# Side-chain replacements in a nanobody against a response regulator receiver protein

The target is a response regulator receiver protein from Terriglobia, possibly a single domain of it: MAYITLLGLENDLAEQLTDVLGAQQHHVRITDSVDDAVRQGADIVFSTGDAPNYRELIRELASRAGDLAVVVVSRFPENSRWLDALELGAADYCGAPFEPVMMRWLVDSVMRRPRAAAA

The starting binder is a nanobody of 125 residues: QVQLQESGGGLVQAGGSLRLSCAASGHTFSIHIMGWFRQAPGKEREFVGAIYSNGMILSYADSVKDRFTISRDNAKNTVYLEMNNLKPEDTAVYYCAAFVRLSGGGSGRGFKLYWGQGTQVTVSS

The predicted pose of the binder on its target:
Amino acid sequence: MAYITLLGLENDLAEQLTDVLGAQQHHVRITDSVDDAVRQGADIVFSTGDAPNYRELIRELASRAGDLAVVVVSRFPENSRWLDALELGAADYCGAPFEPVMMRWLVDSVMRRPRAAAA
Amino acid sequence: QVQLQESGGGLVQAGGSLRLSCAASGHTFSIHIMGWFRQAPGKEREFVGAIYSNGMILSYADSVKDRFTISRDNAKNTVYLEMNNLKPEDTAVYYCAAFVRLSGGGSGRGFKLYWGQGTQVTVSS
């Protein structure tokens, strides 16, 4: 089980992700507020890649909660936005449609990503 | 460290087909995404398509959708780009790229990006 926040997604994308992730036993919350996303202490934030300000959202999340995993979500994954997202420090990128097998693999991959060892 | 080597470029007539290969070597177990990019003379490098390490497609660029197919052979650590119905505007240097997950943690240190040297594709009209 992961604690997941959906930040700033269009309603139909948020509904689709809530359905597929909930069926996989994850706890899903929805917000439009970066402040809420940071305070909730989620394992993963799915943030929009389709809004003009998506780079600012990633930067703000990284600056305020630097160990939080951010996955960038796009309705139209056909351009190079995923490259920008990963270079900005996103933990992954995904696009519609949200296939259950892919979403399980992606969440597992993000949850198992390498972490810094304690000094 | 990951090294990438593209092959399979060349000259082809419009409407023709070509298959590019990208062989990965080195610390390949950490590769999360492999993709294809291209750069035409005088233009910025642009995305063509990408595939996750699990074999599922991340996406294709609209300009190549339905004509290009990415696949991978995990046993050979090789990704392919099958290009069909080629057009003169597909003329470019094609680059392979690999995204390798970094250790050390949060969203600010996700991946290191490796590039191949590129292979020239020229489509004659």

The site spans the target's helical residues W82, L83 and L86, a short strand carrying D92 and Y93, another helical patch at M102, W105 and S109, and neighbouring loops. The nanobody meets it with all three CDR loops and the framework residues F37 and F47. Numbering runs sequentially along each chain, with no antibody scheme applied.

Every structure and every change in binding here comes from computation, not experiment. Each variant is built on the best design so far, which we call the template.

## S103->M

Is S103->M a favourable change for binding the target? No, it is predicted to be unfavourable.

The binder's S103, in CDR3, only grazes the target's P114. Methionine settles against the proline ring, a reasonable partner for a nonpolar chain. The contacts don't explain why this fuller fit does worse, and the template keeps its serine.

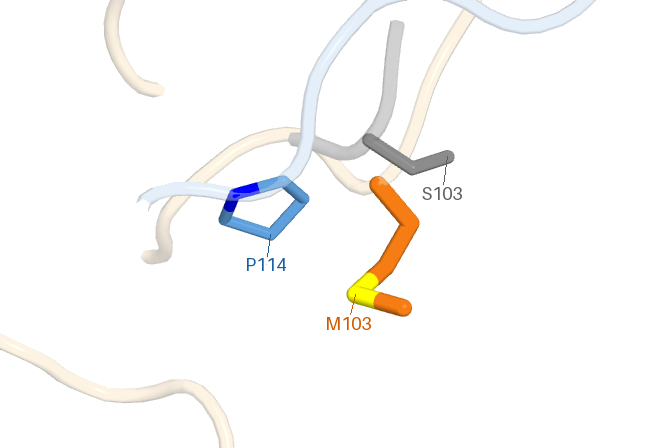
S103->M beside the target's P114, with the old side chain in gray, the new one in orange and target residues in blue. Each close-up shows one of several predicted models, with close polar atoms joined by dashes; the text goes by what most predictions agree on, which may be fewer bonds.

## R101->K

If only variants that improve binding make the cut, does R101->K qualify? It doesn't; predicted binding drops sharply.

From CDR3, R101 forms a salt bridge with the target's D92, hydrogen bonds to the A91 backbone and to S109, and lies against R113 and P114. Lysine retains only the bond to S109. The charge is the same, so the likely difference is arginine's longer reach and its flat guanidinium group, which can serve several partners at once.

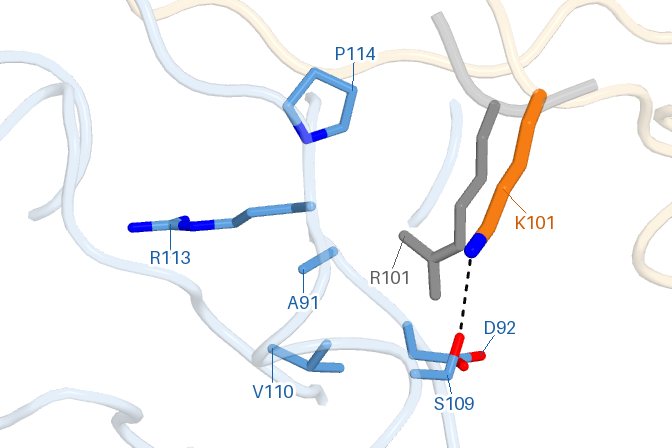
R101->K among the target's A91, D92, S109, R113 and P114.

## S59->R

What is the expected outcome of S59->R? Probably diminished binding.

S59, in CDR2, rests against the target's P77 and hydrogen bonds to its backbone. Arginine preserves this and adds a bond to the target's N79. Elsewhere, the binder's Y52 gains a bond to the target's D92, but framework residues F37 and F47 lose touch with the target's W82 and S80, respectively. Accommodating the long side chain may cost more than the new bonds return.

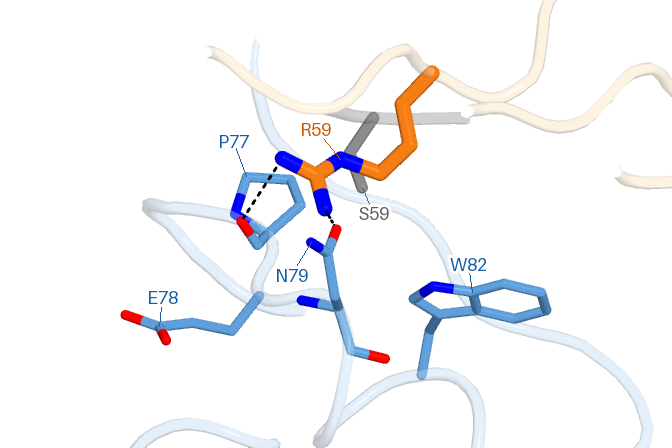
S59->R next to the target's P77, E78, N79 and W82.

## L58->K

Does the L58->K variant bind more tightly than the template? No, it is modelled to bind less tightly.

L58, also in CDR2, sits against the target's aromatic W82 and Y93. Lysine stays on W82 while forming a salt bridge with D92 and a hydrogen bond to the Y93 backbone. However, the pose shifts, and although other contacts appear, the binder's Y52 and S59 lose their bonds to the target backbone at Y93 and P77. The new charge pair seems to come at the expense of the existing fit.

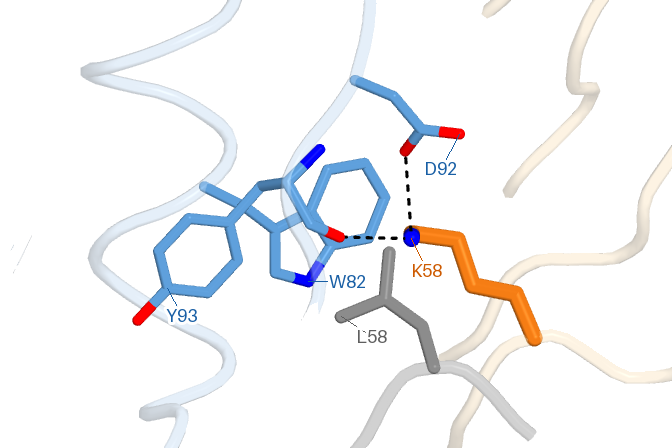
L58->K with the target's W82, D92 and Y93.

## F99->L

Should we expect F99->L to boost binding? No, expect a steep decline.

In CDR3, F99 covers the hydrophobic patch made by the target's W82, L83 and L86. With leucine, the complex cannot be modelled reliably, so there are no new contacts to read. Leucine is hydrophobic too, which suggests that the patch needs the breadth of an aromatic ring.

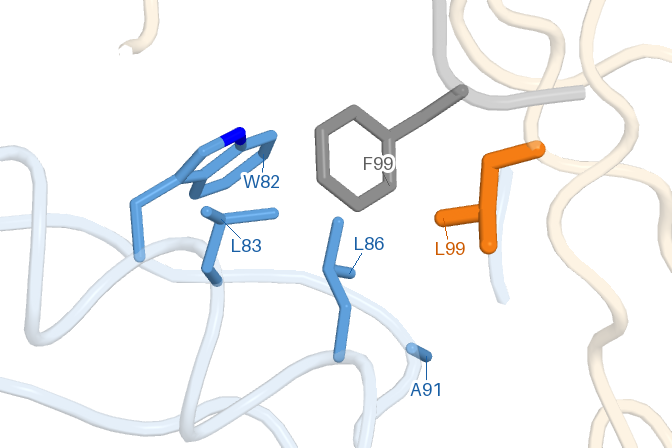
F99->L at the target's W82, L83, L86 and A91.

## Y52->M

Would Y52->M be a favourable change? No, the prediction is strongly unfavourable.

The binder's Y52, in CDR2, leans on the target's M102 and W105 and hydrogen bonds to the backbone of Y93. The methionine variant has no trustworthy placement on the target. Ring and hydroxyl disappear together, so this variant alone cannot say which is missed.

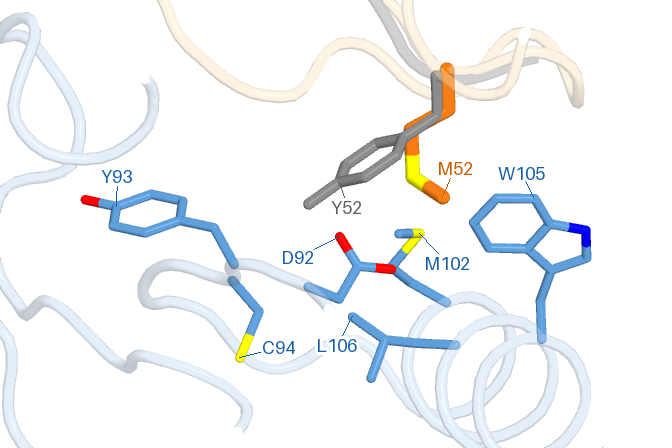
Y52->M, laid onto the earlier design's pose, near the target's D92, Y93, M102 and W105.

## L58->F

Does L58->F qualify as an improvement? It doesn't; computed binding falls a long way.

Phenylalanine keeps leucine's contact with the target's W82 but gives up Y93. The binder's A50 also comes away from W82, and its S59 loses the bond to the target's P77 backbone. In CDR3, the binder's R109 ends up near the target's like-charged R113. Taken with the lysine variant, this suggests that position 58 suits a moderately sized aliphatic side chain, with a ring or a charge unsettling its neighbours.

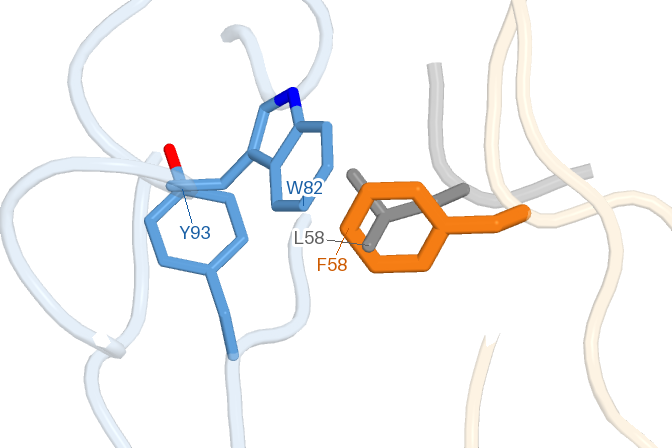
L58->F beside the target's W82 and Y93.

## L102->A

What outcome is expected for L102->A? Probably improved binding.

The binder's L102, in CDR3, makes only glancing contact with the target's P114, as does the alanine. The one gain is elsewhere, where the binder's M56 now meets the target's E99. Trimming a largely idle side chain may let the loop settle better, though the contacts offer little explanation. This variant becomes the template.

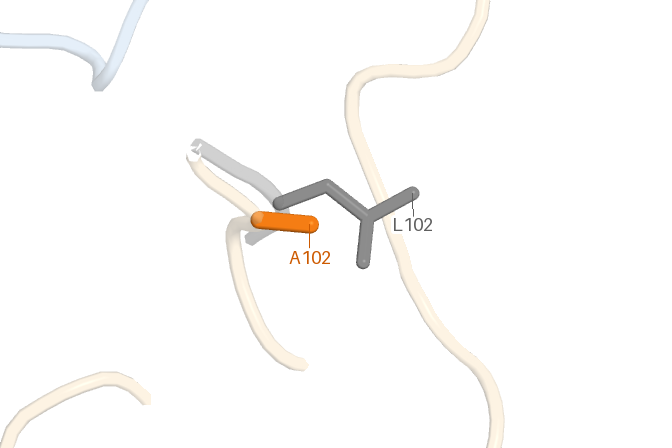
L102->A, with no target residue close enough to be drawn.

## Y52->F

Does Y52->F make the nanobody bind more tightly than the new template does? No, it is predicted to bind far less tightly.

Phenylalanine retains the ring that lies against the target's M102 and W105, removing only the hydroxyl. Even so, as with methionine, no dependable model of the complex emerges. Both replacements lack that hydroxyl, which points to tyrosine's hydrogen bond with the target's Y93 backbone as an important anchor.

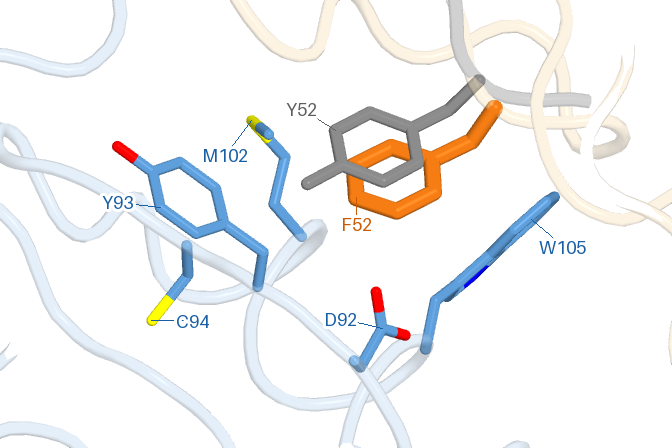
Y52->F near the target's D92, Y93, C94, M102 and W105.

## G108->A

Is a boost likely from G108->A? No, expect essentially no change.

The binder's G108, in CDR3, brushes the target's L88 and G89, while alanine brushes only G89. The binder's F37 also loses contact with the target's W82, at no apparent cost. This edge of the interface seems to have room for a methyl group but little use for one, and the template keeps glycine.

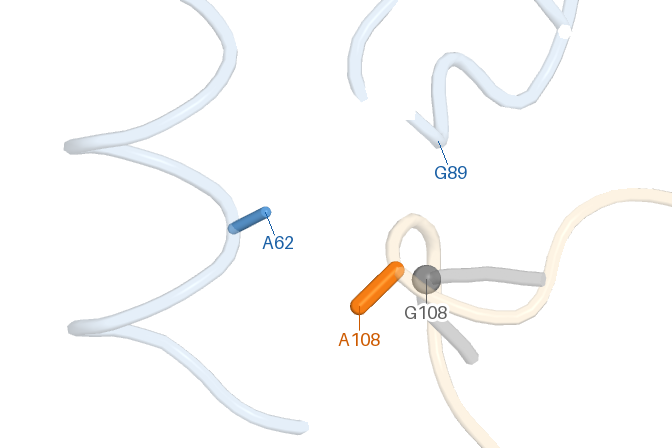
G108->A near the target's A62 and G89.

## M56->F

Is M56->F favourable for binding? Yes, it is predicted to be favourable.

In the template, the CDR2 residue M56 touches the target's E99 and M102. Phenylalanine holds on to both and extends to V101, while the binder's S103 picks up a contact with the target's R115. A broad, rigid ring plausibly covers this largely nonpolar surface better than a thin, flexible chain. F56 joins A102 in the template.

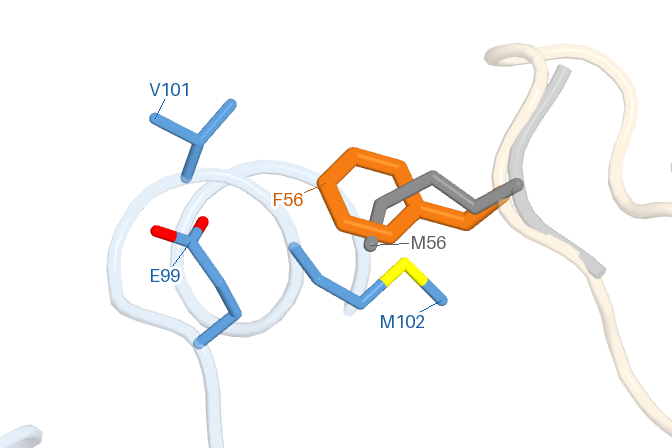
M56->F against the target's E99, V101 and M102.

## F99->Y

With room only for improvements, does F99->Y qualify? It doesn't; predicted binding is about flat.

Tyrosine stays against the target's W82 and L86, loses L83, and finds no hydrogen bond for its hydroxyl. Set beside the leucine variant, this supports the idea that the aromatic ring is what counts at position 99. The template retains phenylalanine.

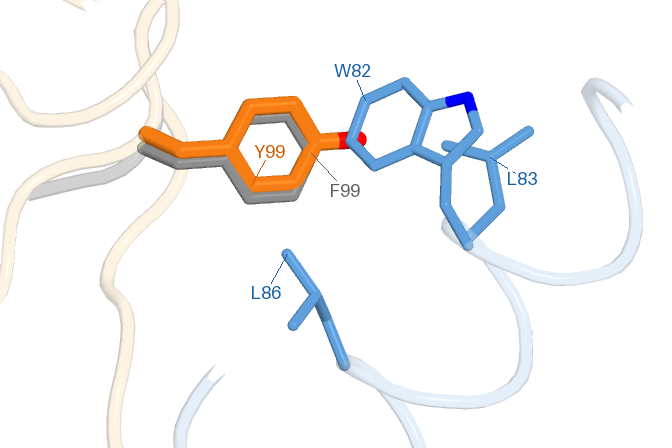
F99->Y over the target's W82, L83 and L86.

## I33->Q

What should we expect from I33->Q? Probably much weaker binding.

I33, in CDR1, is one of the nonpolar binder residues surrounding the target's W82. Glutamine still touches the tryptophan and even hydrogen bonds to it, while the binder's S103 loses the target's R115. Burying an amide means stripping away its water, and the new bond may not repay that cost in such greasy surroundings.

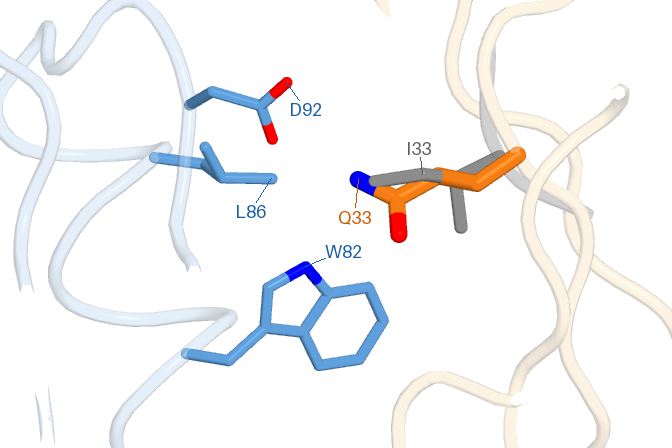
I33->Q with the target's W82, L86 and D92.

## R101->K, with F56 and A102 in place

Does R101->K tighten binding when made on the present template? No, the modelled binding is much looser.

Once again lysine keeps only the hydrogen bond to the target's S109, giving up arginine's links to A91, D92, R113 and P114. The binder's S103 also lifts away from the target's P114 and R115. A large loss on both backgrounds strengthens the inference that this spot needs arginine's shape as well as its charge.

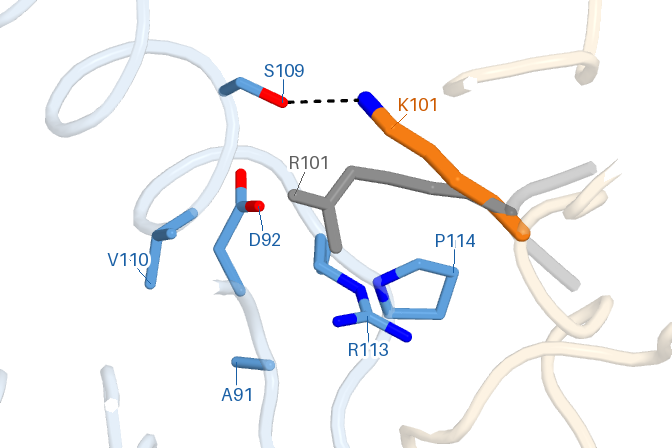
R101->K on the updated template, among the target's A91, D92, S109, R113 and P114.

## F111->D

Should F111->D give binding a boost? No, a large decline is predicted.

The binder's F111, in CDR3, lies against the target's L86 and A91. Aspartate abandons both for a salt bridge with the target's R113. Despite some new contacts elsewhere, the binder's F99 also loses the target's W82 and L83. The two phenylalanines appear to cover the hydrophobic patch together, and a surface charge pair is probably poor compensation for disturbing them.

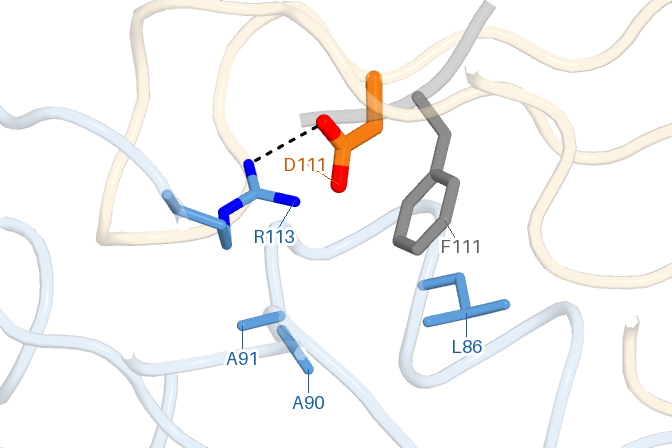
F111->D near the target's L86, A90, A91 and R113.

## H32->V

Is H32->V a change for the better? No, it is computed to be unfavourable for binding.

H32, in CDR1, touches the target's W105 and D92 and hydrogen bonds to the latter. Valine keeps only W105. New hydrogen bonds form from the binder's Y52 to the target's D92 and from its S59 and Y60 to the target's N79, but binder residues I33, F56 and F99 each give up some packing. Histidine probably suits this position because it can both lie against an aromatic ring and bond to an acid.

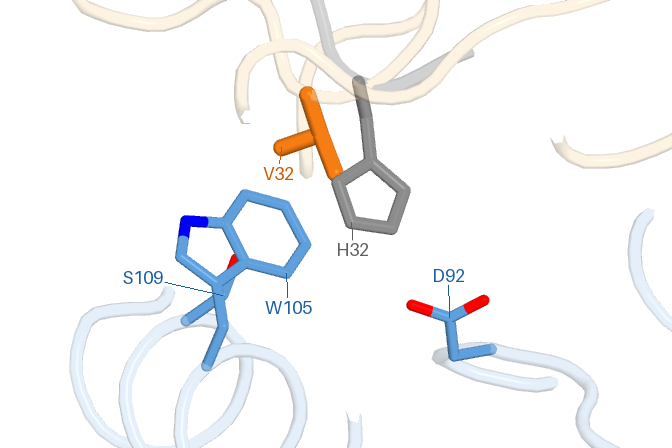
H32->V beside the target's D92, W105 and S109.

## The resulting design

The best design overall carries M56->F + L102->A. It is predicted to bind far better than the starting nanobody, and its interface is modelled with confidence.

Its sequence is: QVQLQESGGGLVQAGGSLRLSCAASGHTFSIHIMGWFRQAPGKEREFVGAIYSNGFILSYADSVKDRFTISRDNAKNTVYLEMNNLKPEDTAVYYCAAFVRASGGGSGRGFKLYWGQGTQVTVSS

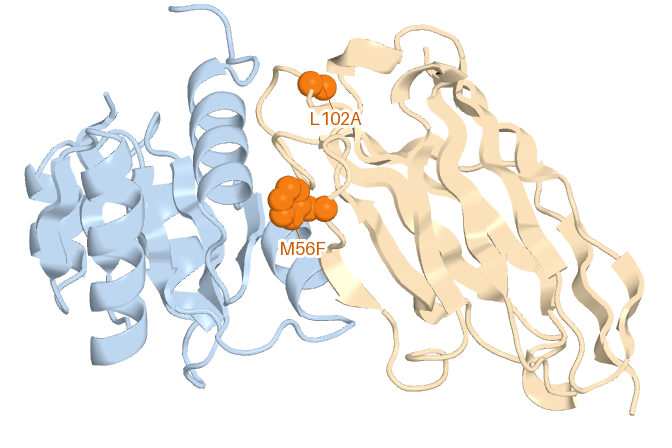
The whole final complex, with the target in pale blue, the binder in pale orange and the side chains that differ from the start as orange spheres.

## What this target wants from a binder

The predictions favour a nonpolar cover over the target's W82, L83 and L86. In the binder, that means an aromatic ring at 99, whether phenylalanine or tyrosine, together with phenylalanine at 111, isoleucine at 33 and leucine at 58.

Around the target's strand, they favour specific polar groups: the binder's R101 for A91 and D92, the hydroxyl of its Y52 for the Y93 backbone, and its H32 for D92. Lysine at 101 and phenylalanine at 52 look like conservative replacements, yet both carry large predicted losses.

Towards the edges, the models prefer phenylalanine at binder position 56, against the target's E99, V101 and M102, and small side chains at binder positions 59, 102 and 103. Position 108 accepts glycine or alanine. Avoid crowding position 58 with a ring, and avoid trading nonpolar packing for a new hydrogen bond or salt bridge, which lowers predicted binding at 33, 58 and 111 alike.